# Shaping a minibinder against an ester cyclase

A methionine on one strand of the *Vibrio vulnificus* ester cyclase offered its flexible, nonpolar side chain to two helices and a loop of a 75-residue minibinder. All structures here were computed, and the effect of each change was inferred from those predictions rather than measured.

Target sequence: MKKILLASALTLMGGNVMSNELAPEIFVNDGSASVNSIKDAAMNYAKFWNTGDEAYAREALAMDFIDKTPPEGRRAGIEGVLEASANFRKAVPDLHVTVEHLLITGEFTTIRYRFKGHFSGVMGEVKGANQTIDFPAVDIYQIQQGKIINNWHMEDYATFFAQAGIK

Starting binder: MTEREKRKERIAQLASEFNKAFEEALRNGSDENLEKYREIMKQLVELAKEYPDDYLEVYDEGDYDFFGGTRRKRN

In silico complex, binder last:
């Protein structure tokens, strides 16, 4: 049996564990005046992945946004990420996405996500059996004028497929 | 070594190779570097789909996920 960091009910309810979202560790290489707008763009895009609300993606992404490392078959621009979010949420309806680390260096931001939930829906023709999903992803954004113009990213697909039991 | 032990060793080796290639692609996003870590991820995906229990045993034994993030210890 796994040892759970939830050592006691009182300790677990001591505020930190009961938070719906933990603040990310934020690292800034320099203190440019634009740090807040860069942080806001990255965190709005994180909210899109956490909620599926298209408004957050439209607020965070530039009109000419480019996915620099698109998975096979993904449509260009914002349409591709909207479709990806919708499809993943069909598989994992209780998806919760948090930000673990945010590193800001000039106009570039590296962000580490944690995707959690249960494979209880469908992925293509595969029906879930409520398998626990917990895997990381890392994105790099280039942010100009408060908008993400480029995204290089990688999700831990191998861990997801192992957890979900998807052949 | 048993076939299972060989498989787990291969998963661990690929995970280490992935982490190194991924870190290099983060520092230098050339097409060659982007292709390298993505190819390793494809190999990891194949093993994860075919041998999910062996994959997860390797994954769960480490202090870090294969992307280098800290994970909860099992003890």
């Amino acid at each position: 049996m796994k040892k759970i960091l939830l050592a006691s009910a009182l300790t677990l309810m001591g505020g930190n564990v009961m938070s719906n979202e933990l603040a990310p560790e934020i690292f800034v290489n320099d203190g440019s005046a634009s740090v807040n707008s860069i942080k806001d763009a990255a965190m709005n895009y994180a909210k899109f992945w956490n909620t599926g609300d298209e408004a957050y993606a439209r607020e965070a992404l530039a009109m000419d946004f480019i996915d620099k490392t698109p998975p096979e078959g993904r449509r260009a621009g914002i349409e591709g990420v909207l479709e990806a979010s919708a499809n993943f949420r069909k598989a994992v309806p209780d998806l919760h996405v948090t930000v673990e680390h945010l590193l800001i260096t000039g106009e570039f931001t590296t962000i580490r996500y944690r995707f959690k939930g249960h494979f209880s829906g469908v992925m293509g023709e595969v029906k879930g059996a409520n398998q626990t999903i917990d895997f990381p992803a890392v994105d790099i954004y280039q942010i100009q004028q408060g908008k993400i113009i480029n995204n290089w990213h990688m999700e831990d697909y191998a861990t997801f497929f192992a957890q979900a039991g998807i052949k | 070594m048993t076939e299972r032990e060989k498989r787990k060793e291969r998963i661990a080796q690929l995970a280490s190779e992935f982490n190194k290639a991924f870190e290099e692609a983060l520092r230098n996003g050339s097409d060659e570097n982007l292709e390298k870590y993505r190819e390793i991820m494809k190999q990891l995906v194949e093993l994860a789909k075919e041998y999910p229990d062996d994959y997860l045993e390797v994954y769960d034994e480490g202090d870090y996920d294969f992307f280098g993030g800290t994970r909860r210890k099992r003890n």

That methionine, Met154, lay among the target's strands with Val138, Ile140 and Trp152. Nearby, a target helix presented Tyr157, Ala158, Thr159, Phe161 and Ala162 to the binder's second and third helices, while target Arg112 and Arg114 paired with Asp65 in a binder loop. Each variant was made from the current lead, the best design up to that point, and compared with it.

## Phenylalanine 22 to tyrosine, arginine 38 to phenylalanine, glutamate 50 to aspartate, arginine 72 to leucine

These four changes were worth a look, because together they severely impaired predicted binding, and none was kept. Binder Phe22 and Arg38 had both rested against target Met154, whereas Glu50 only grazed the target and Arg72 had no lasting contact. The variant could not be placed reliably on the target, and no single change could be blamed.

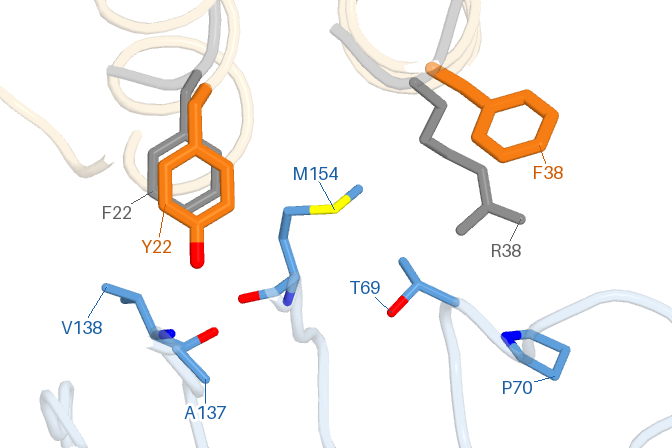
Phenylalanine 22 to tyrosine and arginine 38 to phenylalanine, overlaid on the earlier pose, with old side chains gray, new ones orange and target residues, including Val138 and Met154, blue. Only one of the repeated predictions is pictured each time, with dashes for its possible hydrogen bonds; the text counts only contacts that most of the models share.

## Leucine 34 to phenylalanine

Benchmarked against the starting design, this variant ranked higher for predicted binding and became the current lead. On the binder's second helix, Leu34 had touched target Thr69; the phenylalanine reached Ile140 and Trp152 instead. A broad aromatic ring plausibly covered that hydrophobic patch better. Elsewhere, binder Phe66 gained a backbone hydrogen bond to target Arg112 and a contact with Asp156.

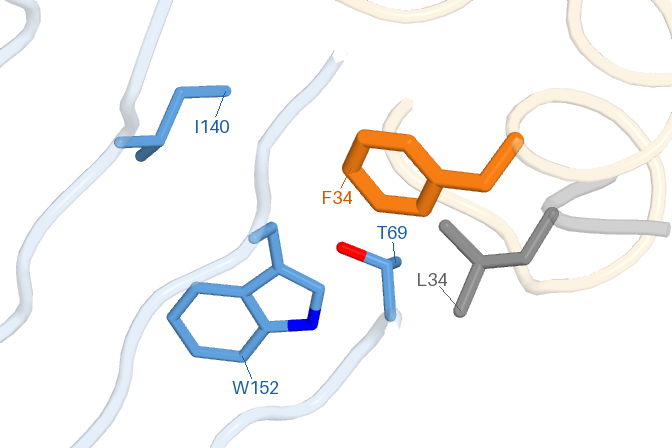
Leucine 34 to phenylalanine, with target Thr69, Ile140 and Trp152.

## Glutamate 50 to glutamine, glycine 69 to alanine

According to the prediction, this pair made the binder no better or worse at holding the target, so the lead stood. Binder position 50 traded a backbone hydrogen bond with target Lys167 for a glancing touch. In the binder's loop, Ala69 merely brushed target His101 and Arg112, probably burying too little surface to matter.

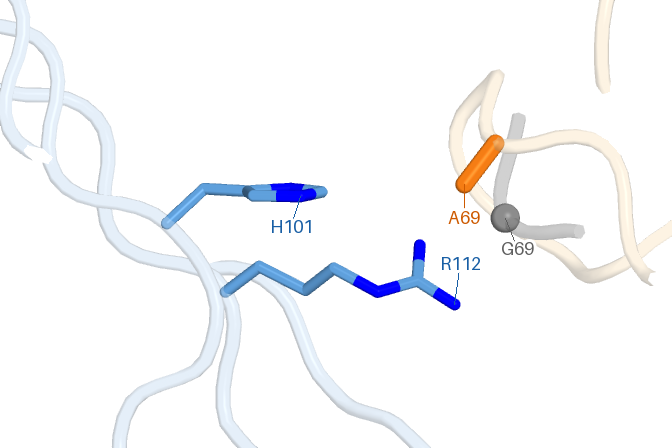
Glycine 69 to alanine, with target His101 and Arg112.

## Leucine 26 to methionine

The computed verdict on this variant was an impaired binder, and it was dropped. Leu26, on the binder's first helix, had leaned on target Ile140, and the longer methionine added Thr110 and Val138. However, the binder shifted, and its Phe66 lost hold of target Arg112 and Asp156. The local gain apparently came at a greater cost elsewhere.

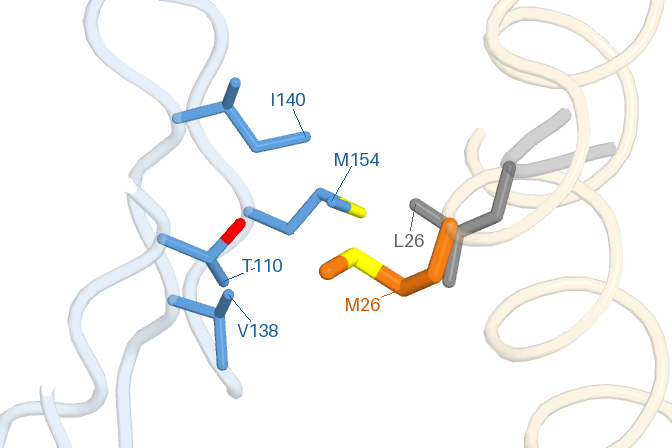
Leucine 26 to methionine, with target Thr110, Val138, Ile140 and Met154.

## Arginine 27 to aspartate, lysine 49 to arginine, aspartate 63 to phenylalanine, aspartate 65 to serine

This set deserved attention because it sharply weakened modelled binding; it was discarded. Binder Lys49 had engaged target Phe161 and Lys167, and binder Asp65 had formed salt bridges with target Arg112 and Arg114. The other two positions had no steady contact. Losing the charge pairing was a plausible cause, but no dependable complex emerged to support that inference.

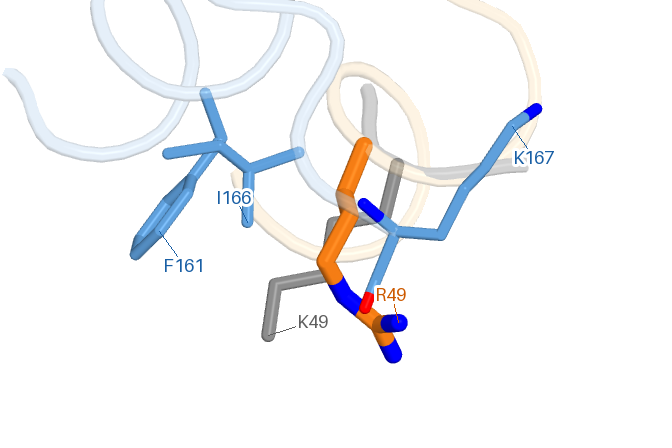
Lysine 49 to arginine, overlaid on the earlier pose beside target Phe161, Ile166 and Lys167.

## Methionine 41 to isoleucine

Against the current lead, this variant ranked far lower for predicted binding and was set aside. From the binder's second helix, Met41 had nestled against target Met154, Tyr157 and Ala158. Isoleucine only skimmed that stretch, and binder Phe18 and Arg38 also lost target Met154, although Phe22 and Phe34 gained it. Both amino acids are hydrophobic, so the shorter, branched shape was the likely problem.

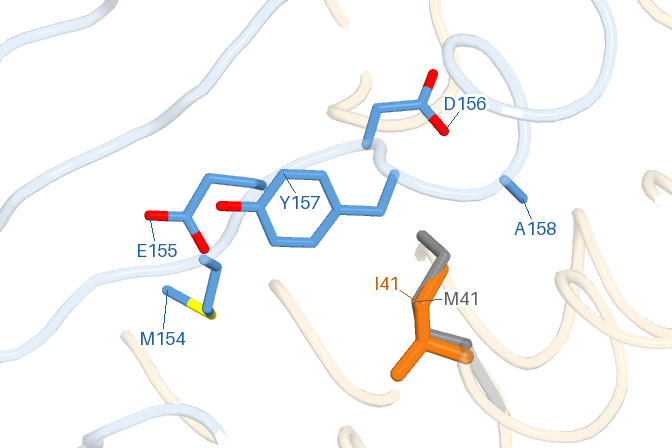
Methionine 41 to isoleucine, with target Met154 through Ala158.

## Arginine 38 to alanine, aspartate 54 to glutamate

In the prediction, these changes made the binder worse at holding the target, and neither was retained. Binder Arg38 had lain against target Met154, which alanine scarcely reached, while position 54 had no steady contact in either form. Arginine's long stem can provide nonpolar packing, so its loss seemed the likelier explanation, though it was not tested alone.

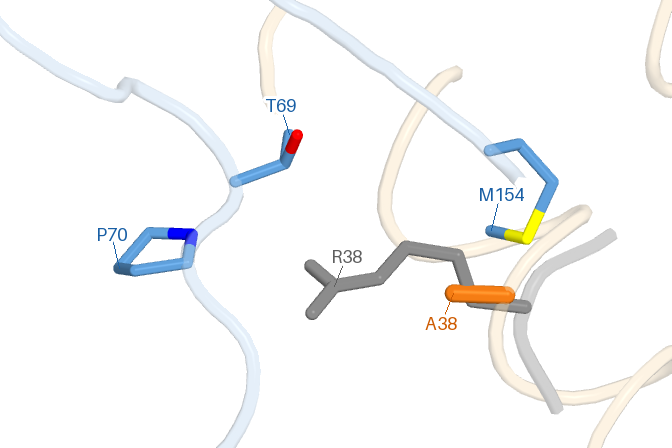
Arginine 38 to alanine, with target Thr69, Pro70 and Met154.

## Phenylalanine 18 to tyrosine, arginine 38 to lysine, leucine 44 to methionine, tyrosine 59 to asparagine

The predicted verdict here was a greatly impaired binder, leaving the lead unchanged. Binder Phe18 and Arg38 had contacted target Met154, binder Leu44 had grazed target Ala158, and binder Tyr59 had rested on target Thr159. Three of the changes looked conservative, yet the combination yielded no trustworthy placement from which to separate their effects.

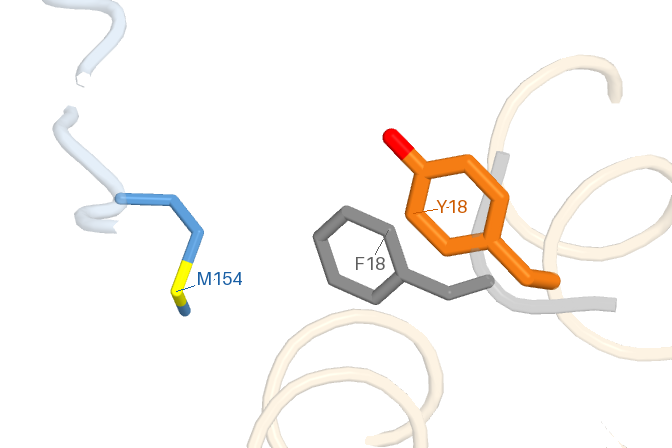
Phenylalanine 18 to tyrosine, overlaid on the earlier pose beside target Met154.

## Lysine 42 to arginine

This change was worth noting because it left predicted binding about where it was; it was not adopted. Neither residue at this position on the binder's second helix held a steady target contact, and both carried positive charge. The binder's placement shifted without evident benefit or cost.

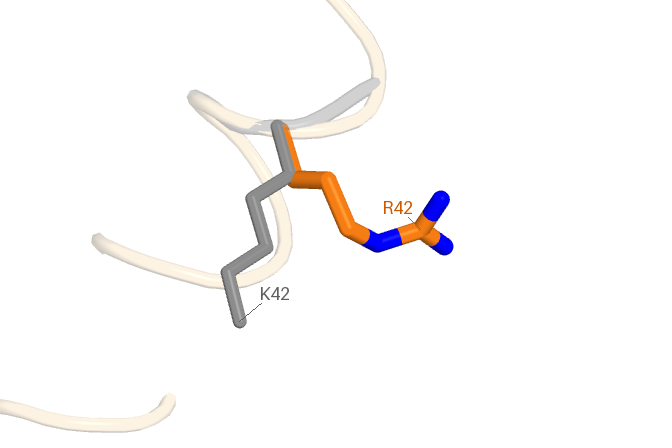
Lysine 42 to arginine, with the old binder overlaid on the new pose and no target residue near enough to draw.

## Leucine 44 to histidine

Compared with the current lead, this variant ranked far lower for computed binding and was rejected. Binder Leu44 had hardly reached target Ala158, and histidine pressed against it more fully. Meanwhile, binder Tyr55 lost its hydrogen bonds to target Thr159, and binder Phe66 lost its bond to target Arg112. The polar ring may have disturbed how the binder's helices sat together.

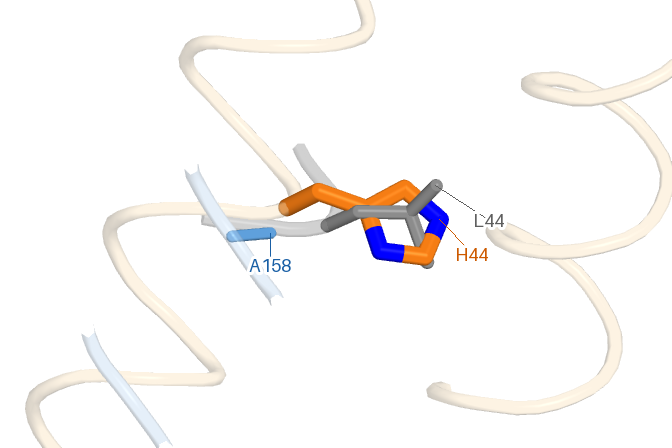
Leucine 44 to histidine, with target Ala158.

## Methionine 41 to aspartate

According to the prediction, aspartate made the binder much worse at holding the target, so methionine stayed. Binder Asp41 still touched target Met154 but gave up Tyr157 and Ala158, and binder Ala48 lost target Ala162. As with isoleucine, reach seemed to matter, here probably compounded by the cost of burying a charge against nonpolar groups.

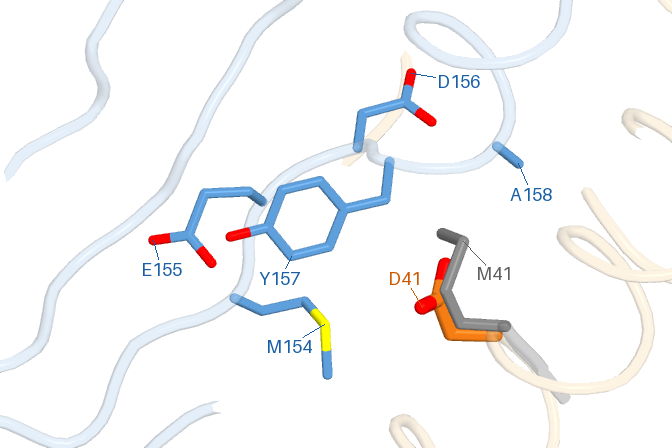
Methionine 41 to aspartate, with target Met154 through Ala158.

## Glutamate 50 to serine, proline 52 to tyrosine, phenylalanine 67 to tyrosine, threonine 70 to isoleucine

The modelled verdict was a severely impaired binder, and the set went no further. Binder Pro52 had sat against target Ala162, and binder Phe67 had spanned target Pro136 to Val138, Met154 and Glu155. Binder Glu50 had made a backbone hydrogen bond with target Lys167, while Thr70 had no steady partner. Added bulk at 52 or a buried hydroxyl at 67 could have hurt, but the complex was too uncertain to tell.

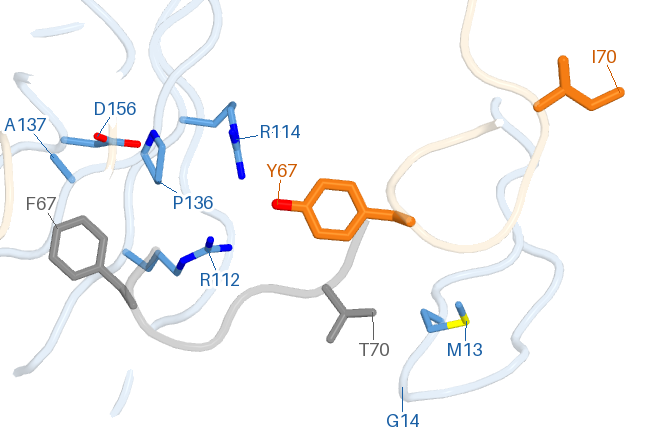
Phenylalanine 67 to tyrosine and threonine 70 to isoleucine, overlaid on the earlier pose near target Arg112, Arg114, Pro136 and Asp156.

## Phenylalanine 22 to tyrosine

This change merited a look because, made alone, it did not appreciably move predicted binding. Either ring on the binder's first helix lay against target Val138, and the lead kept phenylalanine. The hydroxyl was tolerated here, suggesting that it had not by itself caused the first variant's large drop.

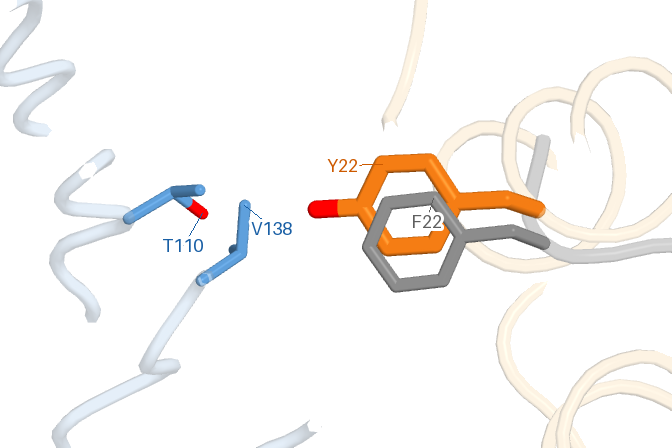
Phenylalanine 22 to tyrosine, with target Thr110 and Val138.

## Leucine 26 to methionine, glycine 29 to isoleucine, tyrosine 37 to phenylalanine, glycine 68 to asparagine

Benchmarked against the current lead, this variant ranked higher for predicted binding, and all four changes were carried forward. In a binder loop where glycine had made no steady contact, Ile29 met target Phe108, Ile140 and Trp152. Nearby, binder Asp31 gained a salt bridge with target Lys68 and a hydrogen bond to Trp152.

Binder Met26 touched target Thr110 as well as Ile140, binder Phe37 kept tyrosine's contact with target Met154, and Asn68 remained unengaged. The new hydrophobic coverage by Ile29 was an attractive explanation, though no variant isolated it. Met26 had been unfavorable alone, so its cost was either outweighed or altered by its new neighbors.

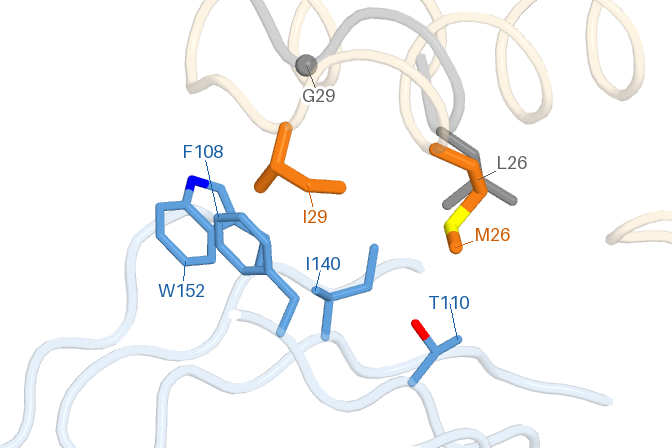
Leucine 26 to methionine and glycine 29 to isoleucine, with target Phe108, Thr110, Ile140 and Trp152.

## Isoleucine 29 to phenylalanine, arginine 38 to histidine, tyrosine 55 to phenylalanine, phenylalanine 67 to asparagine

By the prediction, these changes made the binder far worse at holding the target, and all were discarded. They enlarged the binder residue facing target Phe108, Ile140 and Trp152, and replaced an arginine that had hydrogen-bonded to the backbone of target Thr69. They also removed the hydroxyl facing target Thr159 and a ring covering Val138 and Met154. Any could have contributed, and no credible arrangement remained to inspect.

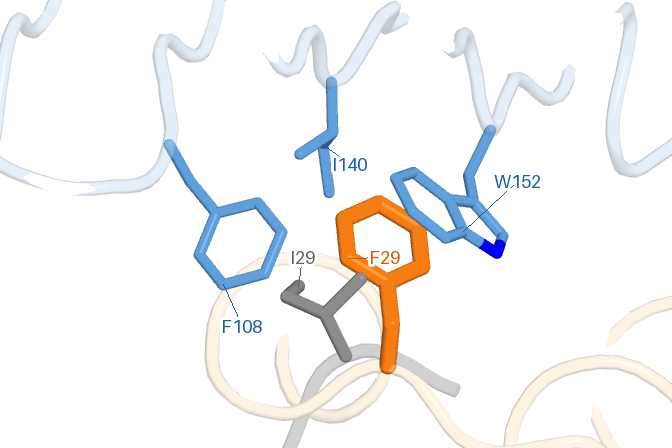
Isoleucine 29 to phenylalanine, overlaid on the earlier pose beside target Phe108, Ile140 and Trp152.

## Phenylalanine 66 to tyrosine

The computed verdict on this loop change was an impaired binder, so phenylalanine remained. Binder Tyr66 still lay against target Asp156 but lost the backbone hydrogen bond to Arg112, and binder Lys49 lost its backbone bond to target Lys167. Because the two amino acids share the same backbone, the hydroxyl presumably acted indirectly, perhaps by repositioning the loop.

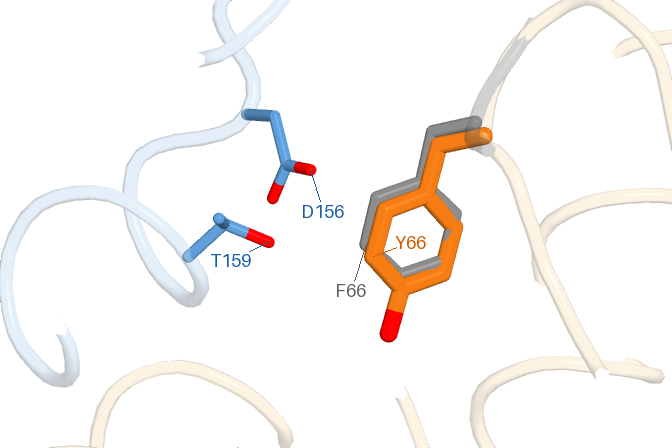
Phenylalanine 66 to tyrosine, with target Asp156 and Thr159.

## Phenylalanine 37 to alanine, arginine 72 to lysine

This pair was worth a look because it improved predicted binding, giving a new lead. Binder Ala37 only brushed target Met154, where the ring had packed, but binder Phe22 regained contact with that methionine. Position 72 had no steady contact before or after. Removing bulk may have relieved crowding, yet binder Met41 lost target Asp156 and binder Phe67 lost target Pro136 and Ala137, so the contacts did not fully explain the gain.

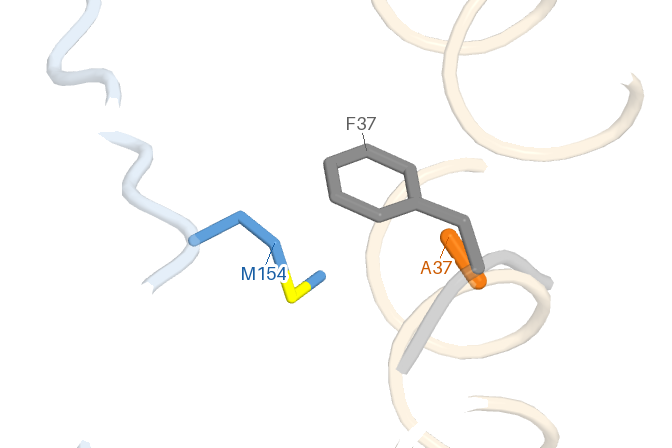
Phenylalanine 37 to alanine, with target Met154.

## Phenylalanine 22 to tryptophan, methionine 41 to phenylalanine, tyrosine 59 to asparagine, phenylalanine 66 to tyrosine

Set against the current lead, this variant ranked far lower for predicted binding and was not kept. Binder Phe22 and Met41 had both adjoined target Met154, where larger side chains may have been hard to fit. The set also removed the ring resting on target Thr159 and repeated the unfavorable change at binder position 66. Without a reliable model of the complex, their shares remained unknown.

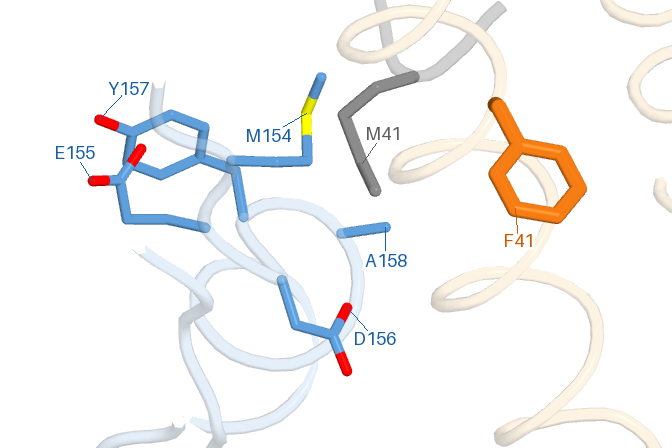
Methionine 41 to phenylalanine, overlaid on the earlier pose beside target Met154 through Ala158.

## What the target wanted from a binder

The best design was the lead that acquired Ala37 and Lys72, having inherited Met26, Ile29, Phe34 and Asn68. It ranked far above the start for predicted binding, with a confidently modelled interface.

Final binder: MTEREKRKERIAQLASEFNKAFEEAMRNISDENFEKAREIMKQLVELAKEYPDDYLEVYDEGDYDFFNGTRKKRN

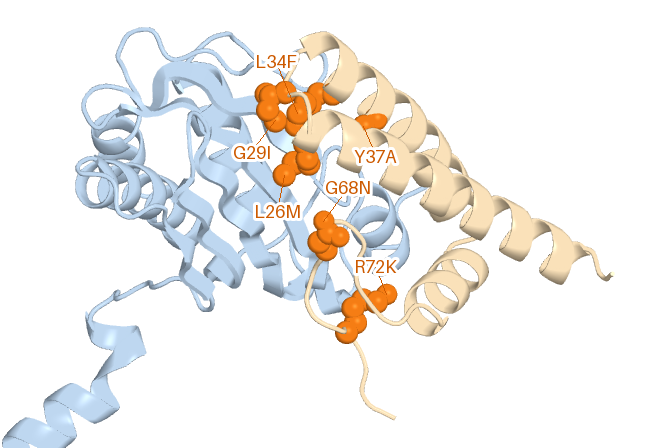
The whole final complex, with the target pale blue, the binder pale orange and side chains that differ from the start as orange spheres.

The predictions favored hydrophobic coverage of target Ile140 and Trp152, most clearly by binder Phe34 and probably also by Ile29, with an acidic Asp31 pairing with target Lys68 alongside. Around target Met154, the favored design had phenylalanines at binder positions 18, 22 and 67 and a long, unbranched methionine at 41, with no need for a ring at 37. Along the target helix it used compact nonpolar residues such as binder Val45 and Ala48, and hydrogen bonds from binder Tyr55 to target Thr159. Binder Asp65 and the backbone of Phe66 held target Arg112.

The predictions disfavored a branched or short, charged residue at binder position 41, histidine at 44, tyrosine at 66, and methionine at 26 as a lone change. Every variant replacing binder Arg38 also fared worse, though always alongside other changes. Extra packing at one position did not pay when hydrogen bonds elsewhere in the interface were lost with it.